Side-chain swaps in a nanobody against thiamine-monophosphate kinase

A surface that mixes positive charges, negative charges and nonpolar side chains poses a chemical problem: a binder must cover the greasy parts without leaving buried polar groups short of partners. This largely helical site on thiamine-monophosphate kinase (ThiL) from Prochlorococcus marinus was such a surface. Every structure and outcome described here was computed, and nothing was measured in a laboratory.

Target sequence: MLKEENTQEILHDLGEQEILNRLRKYMDYGQIDDDTALIKSYKKELIINTDMLVEDVHFSEITTNPNHIGWKAVATNLSDLACSGLEEVIGITVGLSAPSSTPWSWVDGVYTGIKAALNKFGGKLLGGDCSNGKQKTLCITALGTKGPLNLHRSNARPGDYLITSGPHGLSRLGLSLLLSDPITKSINVPNLLKEHAIKAHQEPQPPIKALQTLLKCKPYAMPWNAAATDSSDGLLEAIESLCRSSNCTAVVDHKNLPKHADWPSGKQWNDWCLEGGEDFELVVSLPPNWAKAWLKAMPCTKAIGRMKEGPAKAMWSNGETIQKAMDTKFEHF

Starting nanobody: QLQLVESGGGLVQAGGSLRLSCTASGFEYEMGWFRQGPGKEREFVASISVSGGSTYYADSVKGRFTISRDNAKNTLYLQMNSLKSEDTAVYYCAAVRQYSTYEPREYNYWGKGTRVTVSS

Predicted complex (target, then binder):
Amino acid sequence: MLKEENTQEILHDLGEQEILNRLRKYMDYGQIDDDTALIKSYKKELIINTDMLVEDVHFSEITTNPNHIGWKAVATNLSDLACSGLEEVIGITVGLSAPSSTPWSWVDGVYTGIKAALNKFGGKLLGGDCSNGKQKTLCITALGTKGPLNLHRSNARPGDYLITSGPHGLSRLGLSLLLSDPITKSINVPNLLKEHAIKAHQEPQPPIKALQTLLKCKPYAMPWNAAATDSSDGLLEAIESLCRSSNCTAVVDHKNLPKHADWPSGKQWNDWCLEGGEDFELVVSLPPNWAKAWLKAMPCTKAIGRMKEGPAKAMWSNGETIQKAMDTKFEHF
Amino acid sequence: QLQLVESGGGLVQAGGSLRLSCTASGFEYEMGWFRQGPGKEREFVASISVSGGSTYYADSVKGRFTISRDNAKNTLYLQMNSLKSEDTAVYYCAAVRQYSTYEPREYNYWGKGTRVTVSS
Repeated sequence: MLKEENTQEILHDLGEQEILNRLRKYMDYGQIDDDTALIKSYKKELIINTDMLVEDVHFSEITTNPNHIGWKAVATNLSDLACSGLEEVIGITVGLSAPSSTPWSWVDGVYTGIKAALNKFGGKLLGGDCSNGKQKTLCITALGTKGPLNLHRSNARPGDYLITSGPHGLSRLGLSLLLSDPITKSINVPNLLKEHAIKAHQEPQPPIKALQTLLKCKPYAMPWNAAATDSSDGLLEAIESLCRSSNCTAVVDHKNLPKHADWPSGKQWNDWCLEGGEDFELVVSLPPNWAKAWLKAMPCTKAIGRMKEGPAKAMWSNGETIQKAMDTKFEHF
Repeated sequence: QLQLVESGGGLVQAGGSLRLSCTASGFEYEMGWFRQGPGKEREFVASISVSGGSTYYADSVKGRFTISRDNAKNTLYLQMNSLKSEDTAVYYCAAVRQYSTYEPREYNYWGKGTRVTVSS
């Protein structure tokens, strides 16, 4: 008789105490037994962020597995901290809600992904909670120290360079490839680009290295102020947000869009570069000498345009307002 | 400097199994296995992402080989089942930067290799 392969342990059968016992391997010794985590005093300001990932809103089994979900939950939180001038990740807490029928392997995969992201970017798993719920949901709170850069969307000034920390559109292409979208079947996408796009979607990278390099490149006499936002809602939205907050015009050079090296030509590809979303890069407005230093020090950066005096909007270099081609603004309610 | 050390190679009969290990001095990279057979060029075998969520296999080994990683031990594994004589090679552990931008190109790191011989 073959051994029964009913090894899919579910949360109901394990119970809360056994679940907590298994989660010990993701935490520092003894931390799981405490109701709170002790954070030692810091000389610096602290920054904190909370994001939720909800099944069928932010992830699905078609496009991601549990390891990807755990990684993404950390990465999205850390991207928000980076845009506020993060210096050091202290740690995170994890709220997990899932049906009692959820396999332990799913939870274990999520925490494996969380721990992998923390190992790469810094910080510890400080604690959390698990609860029964109808829909798989992660709520991650991330805590870090604030570094010396005062990053705020309102800090852009006429004469600044508009710079991205990396290419855009990759995550949107990755999503389309994973869904077998007909658009991706009608064009020849190079294999290397496919690989990068899928990885960008499944294992996004928060812009921590870009931020660290930006800090190191600040000219000695320059103030610690810079304008920045992330591009998680799309590059065009990020640019328009900078314009609104700073009361400046962004003039974007069409030929300087931040494309992957193998990015195809055409309107569809330009639209995805501008509006694709979930590209966790910095979009930064900098005085020219700081901009030039950053561009030299970090070759993945690209100057895409200039900030000028004028109405709060994004324009092409020919003076036309950049029009949204995709109706992609995500709203929960 | 990232250091990679393979182990677990040896002589095995066709149809047998072998598990390779690679210990690393740092483990925040996408990791992979490559091999070089007698008189052949080095070829890709398998890779695994930093999170462990994504694996990729050469067609010649799909269904027979399994890549895995243990981040707590900084160790990469290759479980090789149903071994064939054409699997005879020196197997190399490698690490690559995850693709996040294209400029500049990411660095690759390599171990010294471990020999696997599959006898008929």

Residues are numbered sequentially along each chain, not by an antibody scheme. In the starting model, binder Glu30 formed a salt bridge with target Lys199, while binder Val50 and Ser51 rested against target Trp71. Binder Ser49, Ser51, Gly53 and Ser54 made hydrogen bonds across a polar patch comprising target Asn65, Asn67, His68, Gln202 and Glu203. Each candidate was made from the best design so far and compared with it.

Glu30→Asn was predicted to impair binding severely. The swap replaced the carboxylate that had paired with target Lys199 by a shorter, neutral amide, and the nanobody could no longer be placed with confidence. This suggested that the negative charge mattered, and Glu30 was retained.

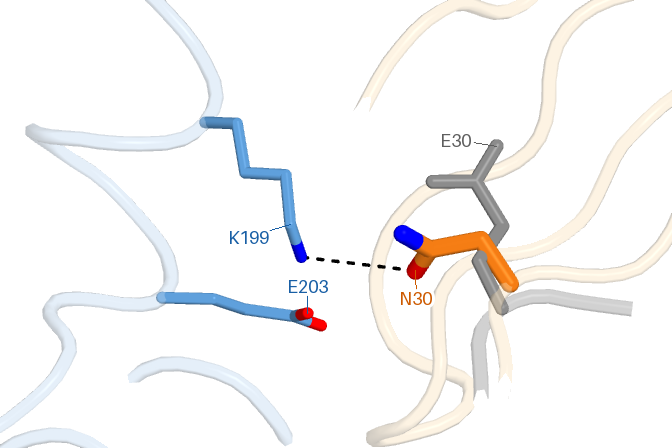
Glu30→Asn beside target Lys199 and Glu203, with the old side chain gray, the new one orange and target residues blue. Only one of the repeated predictions is pictured each time, with dashes for its possible hydrogen bonds; some don't hold up in repeat predictions, and the text doesn't count them.

Thr101→Tyr/Tyr102→Asn was predicted to be tolerated, with little net change. Binder Thr101 had only grazed target Cys300, whereas the new tyrosine lay against target Leu192 and His196 and hydrogen-bonded to the latter. Binder position 102 traded packing against target His196 and His260 for a hydrogen bond to Glu195. The nanobody shifted, gaining contacts with target Lys120 and Lys199 but losing some with Glu203. Gains and losses may have cancelled, and neither swap was kept.

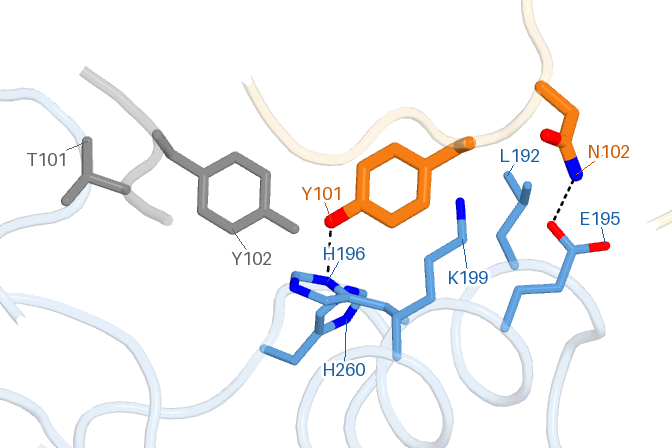
Thr101→Tyr/Tyr102→Asn with target Leu192, Glu195, His196, Lys199 and His260, the old binder laid onto the new pose.

With Glu30→Ser/Val50→Leu, predicted affinity decreased sharply. No reliable binding arrangement emerged. Serine could not reproduce the salt bridge to target Lys199, and leucine may have been too bulky where valine had met target Trp71. Loss of the charge might have sufficed, so the effect of leucine remained unknown. The starting design stayed in place.

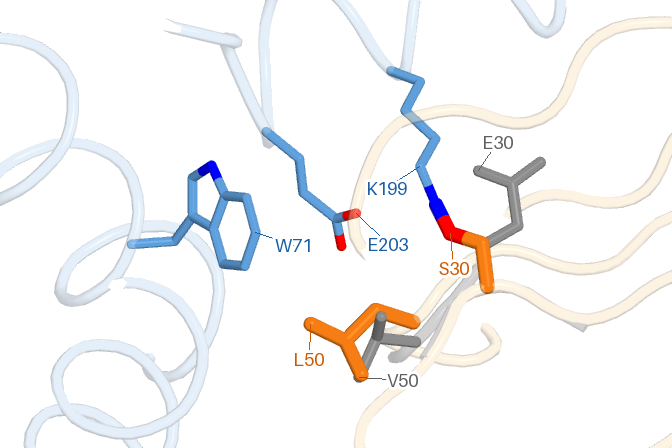
Glu30→Ser/Val50→Leu with target Trp71, Lys199 and Glu203, the old binder laid onto the new pose.

Glu30→Asp/Tyr102→Lys was predicted to improve binding greatly. Binder Asp30 preserved the salt bridge to target Lys199, although it sat near the like charge of target Glu203. Binder Lys102 merely brushed target Glu195, whereas the tyrosine had leaned on target His196 and His260. The nanobody moved, bringing its Tyr99 against target Lys199 and its Thr101 into a hydrogen bond with target Glu195. This reseating may have supplied the benefit, but neither swap could be credited alone. Both were carried forward.

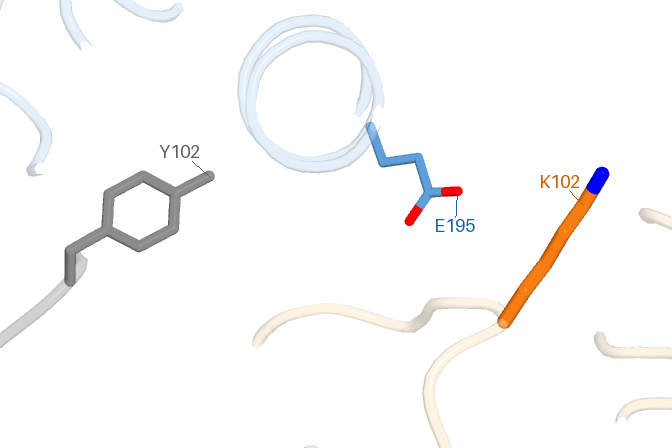
Tyr102→Lys with target Glu195, the old binder laid onto the new pose.

Ser51→Tyr was predicted to destabilize the complex badly. The serine had nestled among target Asn67, Trp71 and Glu203, bonding to Asn67 through its backbone and to Glu203 through its hydroxyl. Tyrosine carries its hydroxyl at the end of a large ring, which probably could not fit that space. The candidate had no dependable placement and was dropped.

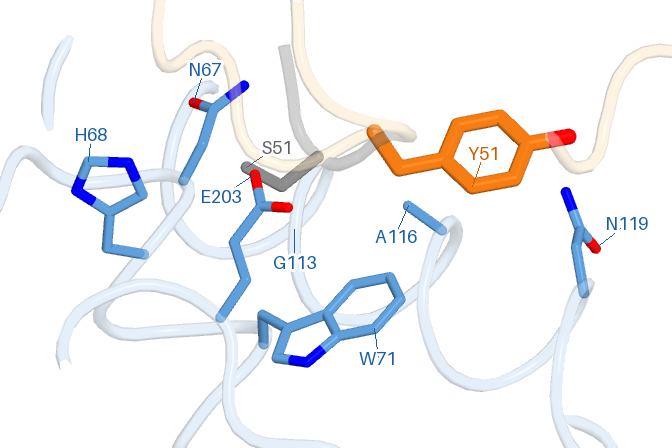
Ser51→Tyr with target Asn67, His68, Trp71, Gly113, Ala116, Asn119 and Glu203.

Gly53→Ser/Lys102→Tyr was predicted to be highly damaging and was not kept. Binder Gly53 had made a backbone hydrogen bond to target Asn65, and binder Lys102 had only skimmed target Glu195. Serine may have strained the loop, or the restored tyrosine may have suited the shifted interface poorly. With both changed and the resulting pose uncertain, the causes could not be separated.

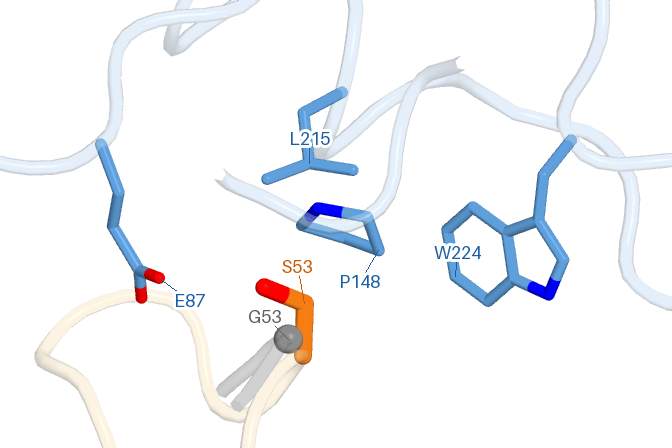
Gly53→Ser with target Glu87, Pro148, Leu215 and Trp224, the old binder laid onto the new pose.

After Gly52→Asn, predicted affinity decreased steeply. The glycine had made only glancing contact with target Asn67 and Glu203, too little to explain why the model now found no convincing fit. Glycine allows tight turns and close approaches, and either might have been needed here. The swap was discarded.

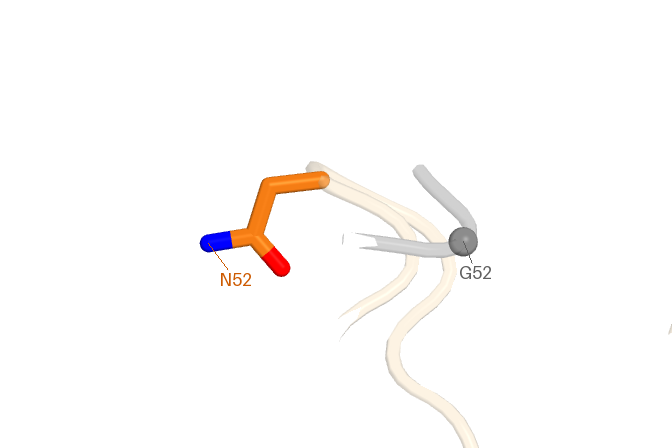
Gly52→Asn, the old binder laid onto the new pose, with no target residue close enough to be drawn.

Arg97→Trp was predicted to stabilize the complex. The arginine had hardly reached target Lys120, but tryptophan lay against target Lys120 and Lys209 and made a backbone hydrogen bond to Lys120. A neutral ring plausibly suited the lysines' hydrocarbon stems better than another positive charge did. Binder Gln98, Tyr99 and Ser100 gained contacts with target Gln205, Ala200 and Lys199, respectively, while binder Ser51 lost its packing against target Glu203 and binder Thr101 its hydrogen bond to target Glu195. This became the best design so far.

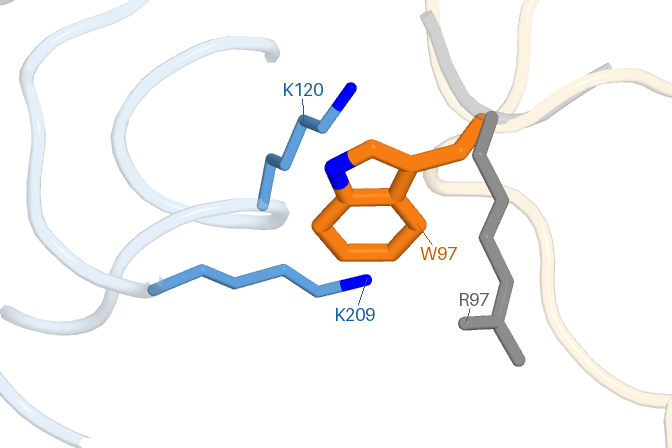
Arg97→Trp with target Lys120 and Lys209.

Tyr99→Leu was predicted to impair binding. Leucine still met target His196 and Lys199 but no longer reached Ala200. Despite small gains around binder Ser51 and Gly53, binder Thr101 lost its packing against target Glu195, and binder Glu106 lost its hold on target Leu192 and His196. A broad ring at position 99 apparently helped seat the surrounding loop, and tyrosine stayed.

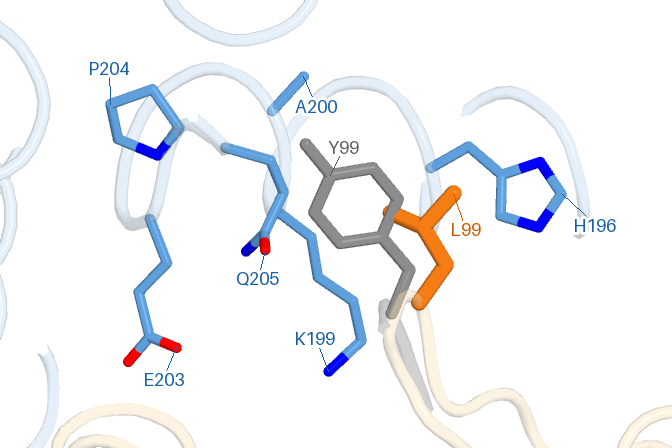
Tyr99→Leu with target His196, Lys199, Ala200, Glu203, Pro204 and Gln205.

Glu106→Leu brought a large decrease in predicted affinity. The glutamate had rested against target Leu192 while hydrogen-bonding to target His196. Leucine could offer nonpolar contact but no such bond, so the polar end was probably important, although the new complex was too uncertain to confirm this. Binder Glu106 was retained.

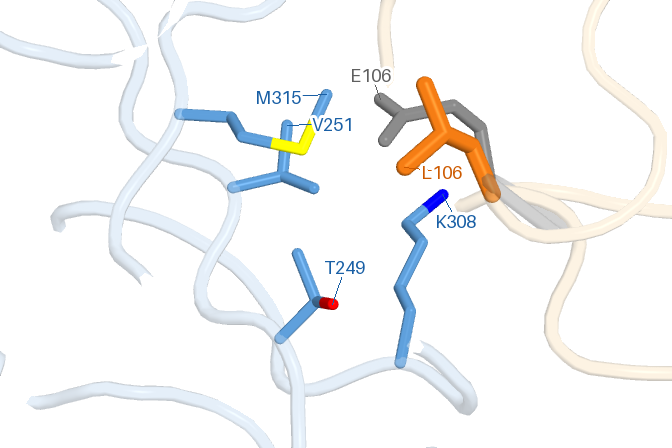
Glu106→Leu with target Thr249, Val251, Lys308 and Met315, the old binder laid onto the new pose.

Thr101→Gln left predicted affinity essentially unchanged. Threonine had touched target Leu192 and Glu195, while glutamine concentrated on Glu195 and added a backbone hydrogen bond to it. Binder Ser51 regained its packing against target Glu203, but binder residues 98 to 100 gave up contacts with target Gln205, Ala200 and Lys199. The exchange appeared even and was not carried forward.

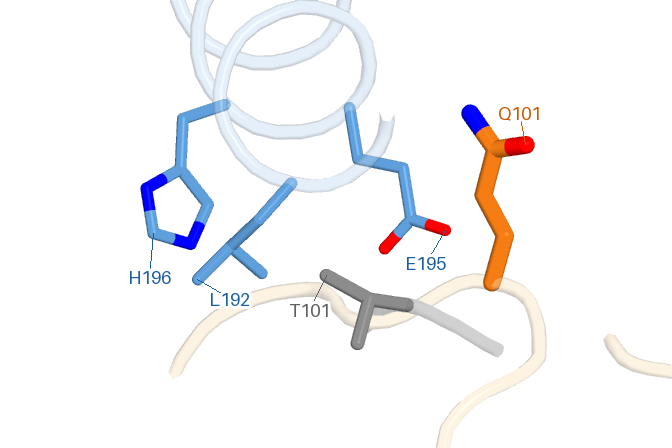
Thr101→Gln with target Leu192, Glu195 and His196.

Tyr99→Trp was predicted to be slightly advantageous. The larger ring kept the contacts with target His196, Lys199 and Ala200, extended to Leu170 and Gln205, and hydrogen-bonded to the backbone of Glu203. Binder Ser54 lost its bond to target Gln202, perhaps limiting the gain. The progression from leucine through tyrosine to tryptophan suggested that this patch rewarded broad aromatic coverage. The swap was kept.

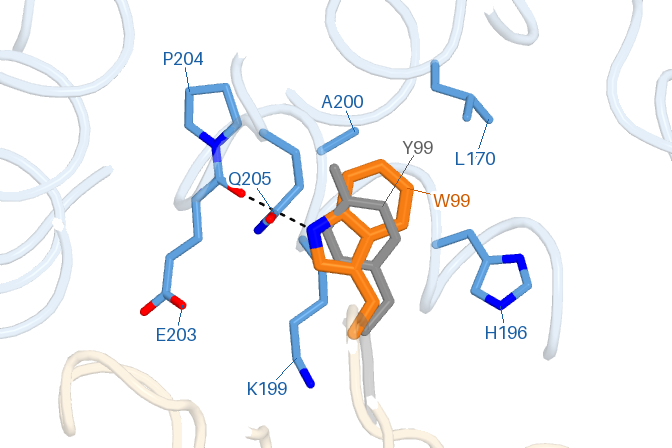
Tyr99→Trp with target Leu170, His196, Lys199, Ala200, Glu203, Pro204 and Gln205.

Gly52→Arg was predicted to destabilize the complex strongly and was rejected. Like glycine, arginine only grazed target Asn67, adding a faint touch on Thr112. Contacts appeared elsewhere with target Lys120, Glu203 and Lys209, but the hydrogen bonds from binder Ser51 to target Asn67 and from binder Glu106 to target His196 disappeared. These exchanges did not readily explain so large a drop. Together with the asparagine result, it suggested that the loop needed glycine's small size or flexibility.

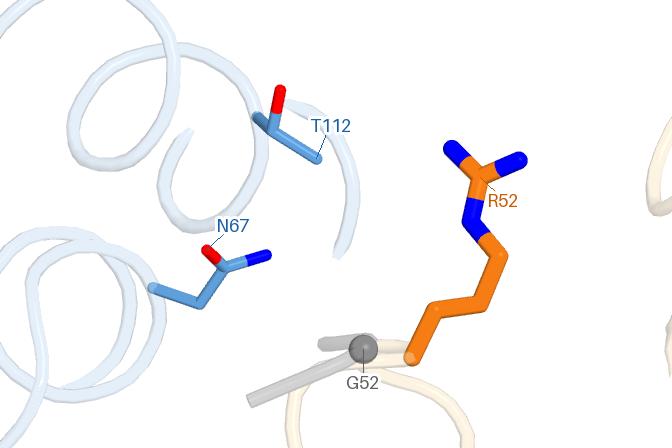
Gly52→Arg with target Asn67 and Thr112.

Asp30→Lys/Gly53→Asn was predicted to be severely damaging, and it yielded no trustworthy pose. Reversing the charge at binder position 30 would be expected to turn attraction to target Lys199 into repulsion. Replacing binder Gly53 might also have disturbed its backbone bond to target Asn65. Neither effect was isolated, and neither swap was kept.

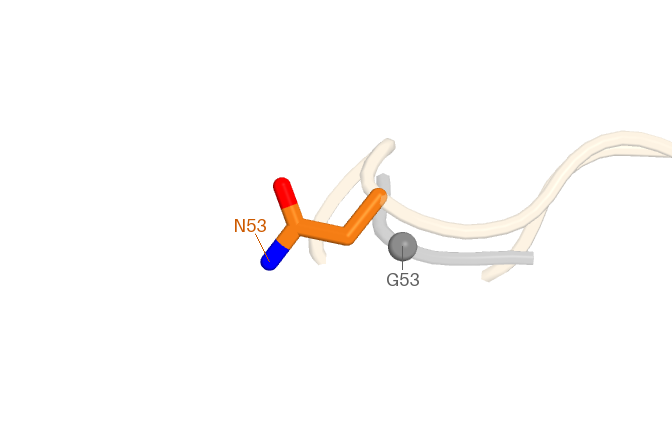
Gly53→Asn, the old binder laid onto the new pose, with no target residue close enough to be drawn.

The best design overall carried Glu30→Asp/Arg97→Trp/Tyr99→Trp/Tyr102→Lys. Its interface was modelled with confidence, and it was predicted to bind far better than the start.

Final nanobody: QLQLVESGGGLVQAGGSLRLSCTASGFEYDMGWFRQGPGKEREFVASISVSGGSTYYADSVKGRFTISRDNAKNTLYLQMNSLKSEDTAVYYCAAVWQWSTKEPREYNYWGKGTRVTVSS

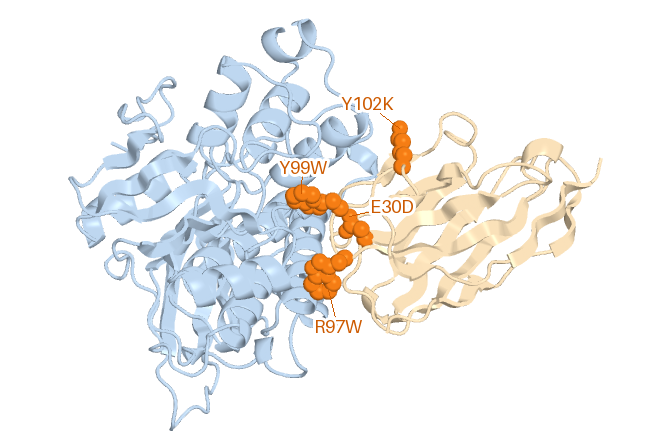
The whole final complex, with the target pale blue, the binder pale orange and the side chains that differ from the start as orange spheres.

For this target, the predictions favored an acidic side chain at binder position 30, facing target Lys199. They favored tryptophan at binder position 97, against target Lys120, and a large aromatic at binder position 99, over target His196, Lys199 and Ala200, with tryptophan slightly ahead of tyrosine. They also favored keeping binder Glu106 beside target Leu192 and His196, and the small binder residues Ser51 and Gly52 near target Asn67. Binder position 101 appeared permissive, while the support for binder Val50, Gly53 and Lys102, and for aspartate over glutamate at 30, came only from paired swaps. The changes to avoid, by these predictions, were removing or reversing the charge at binder position 30, adding bulk at 51 or 52, and putting leucine in place of the ring at 99 or the carboxylate at 106.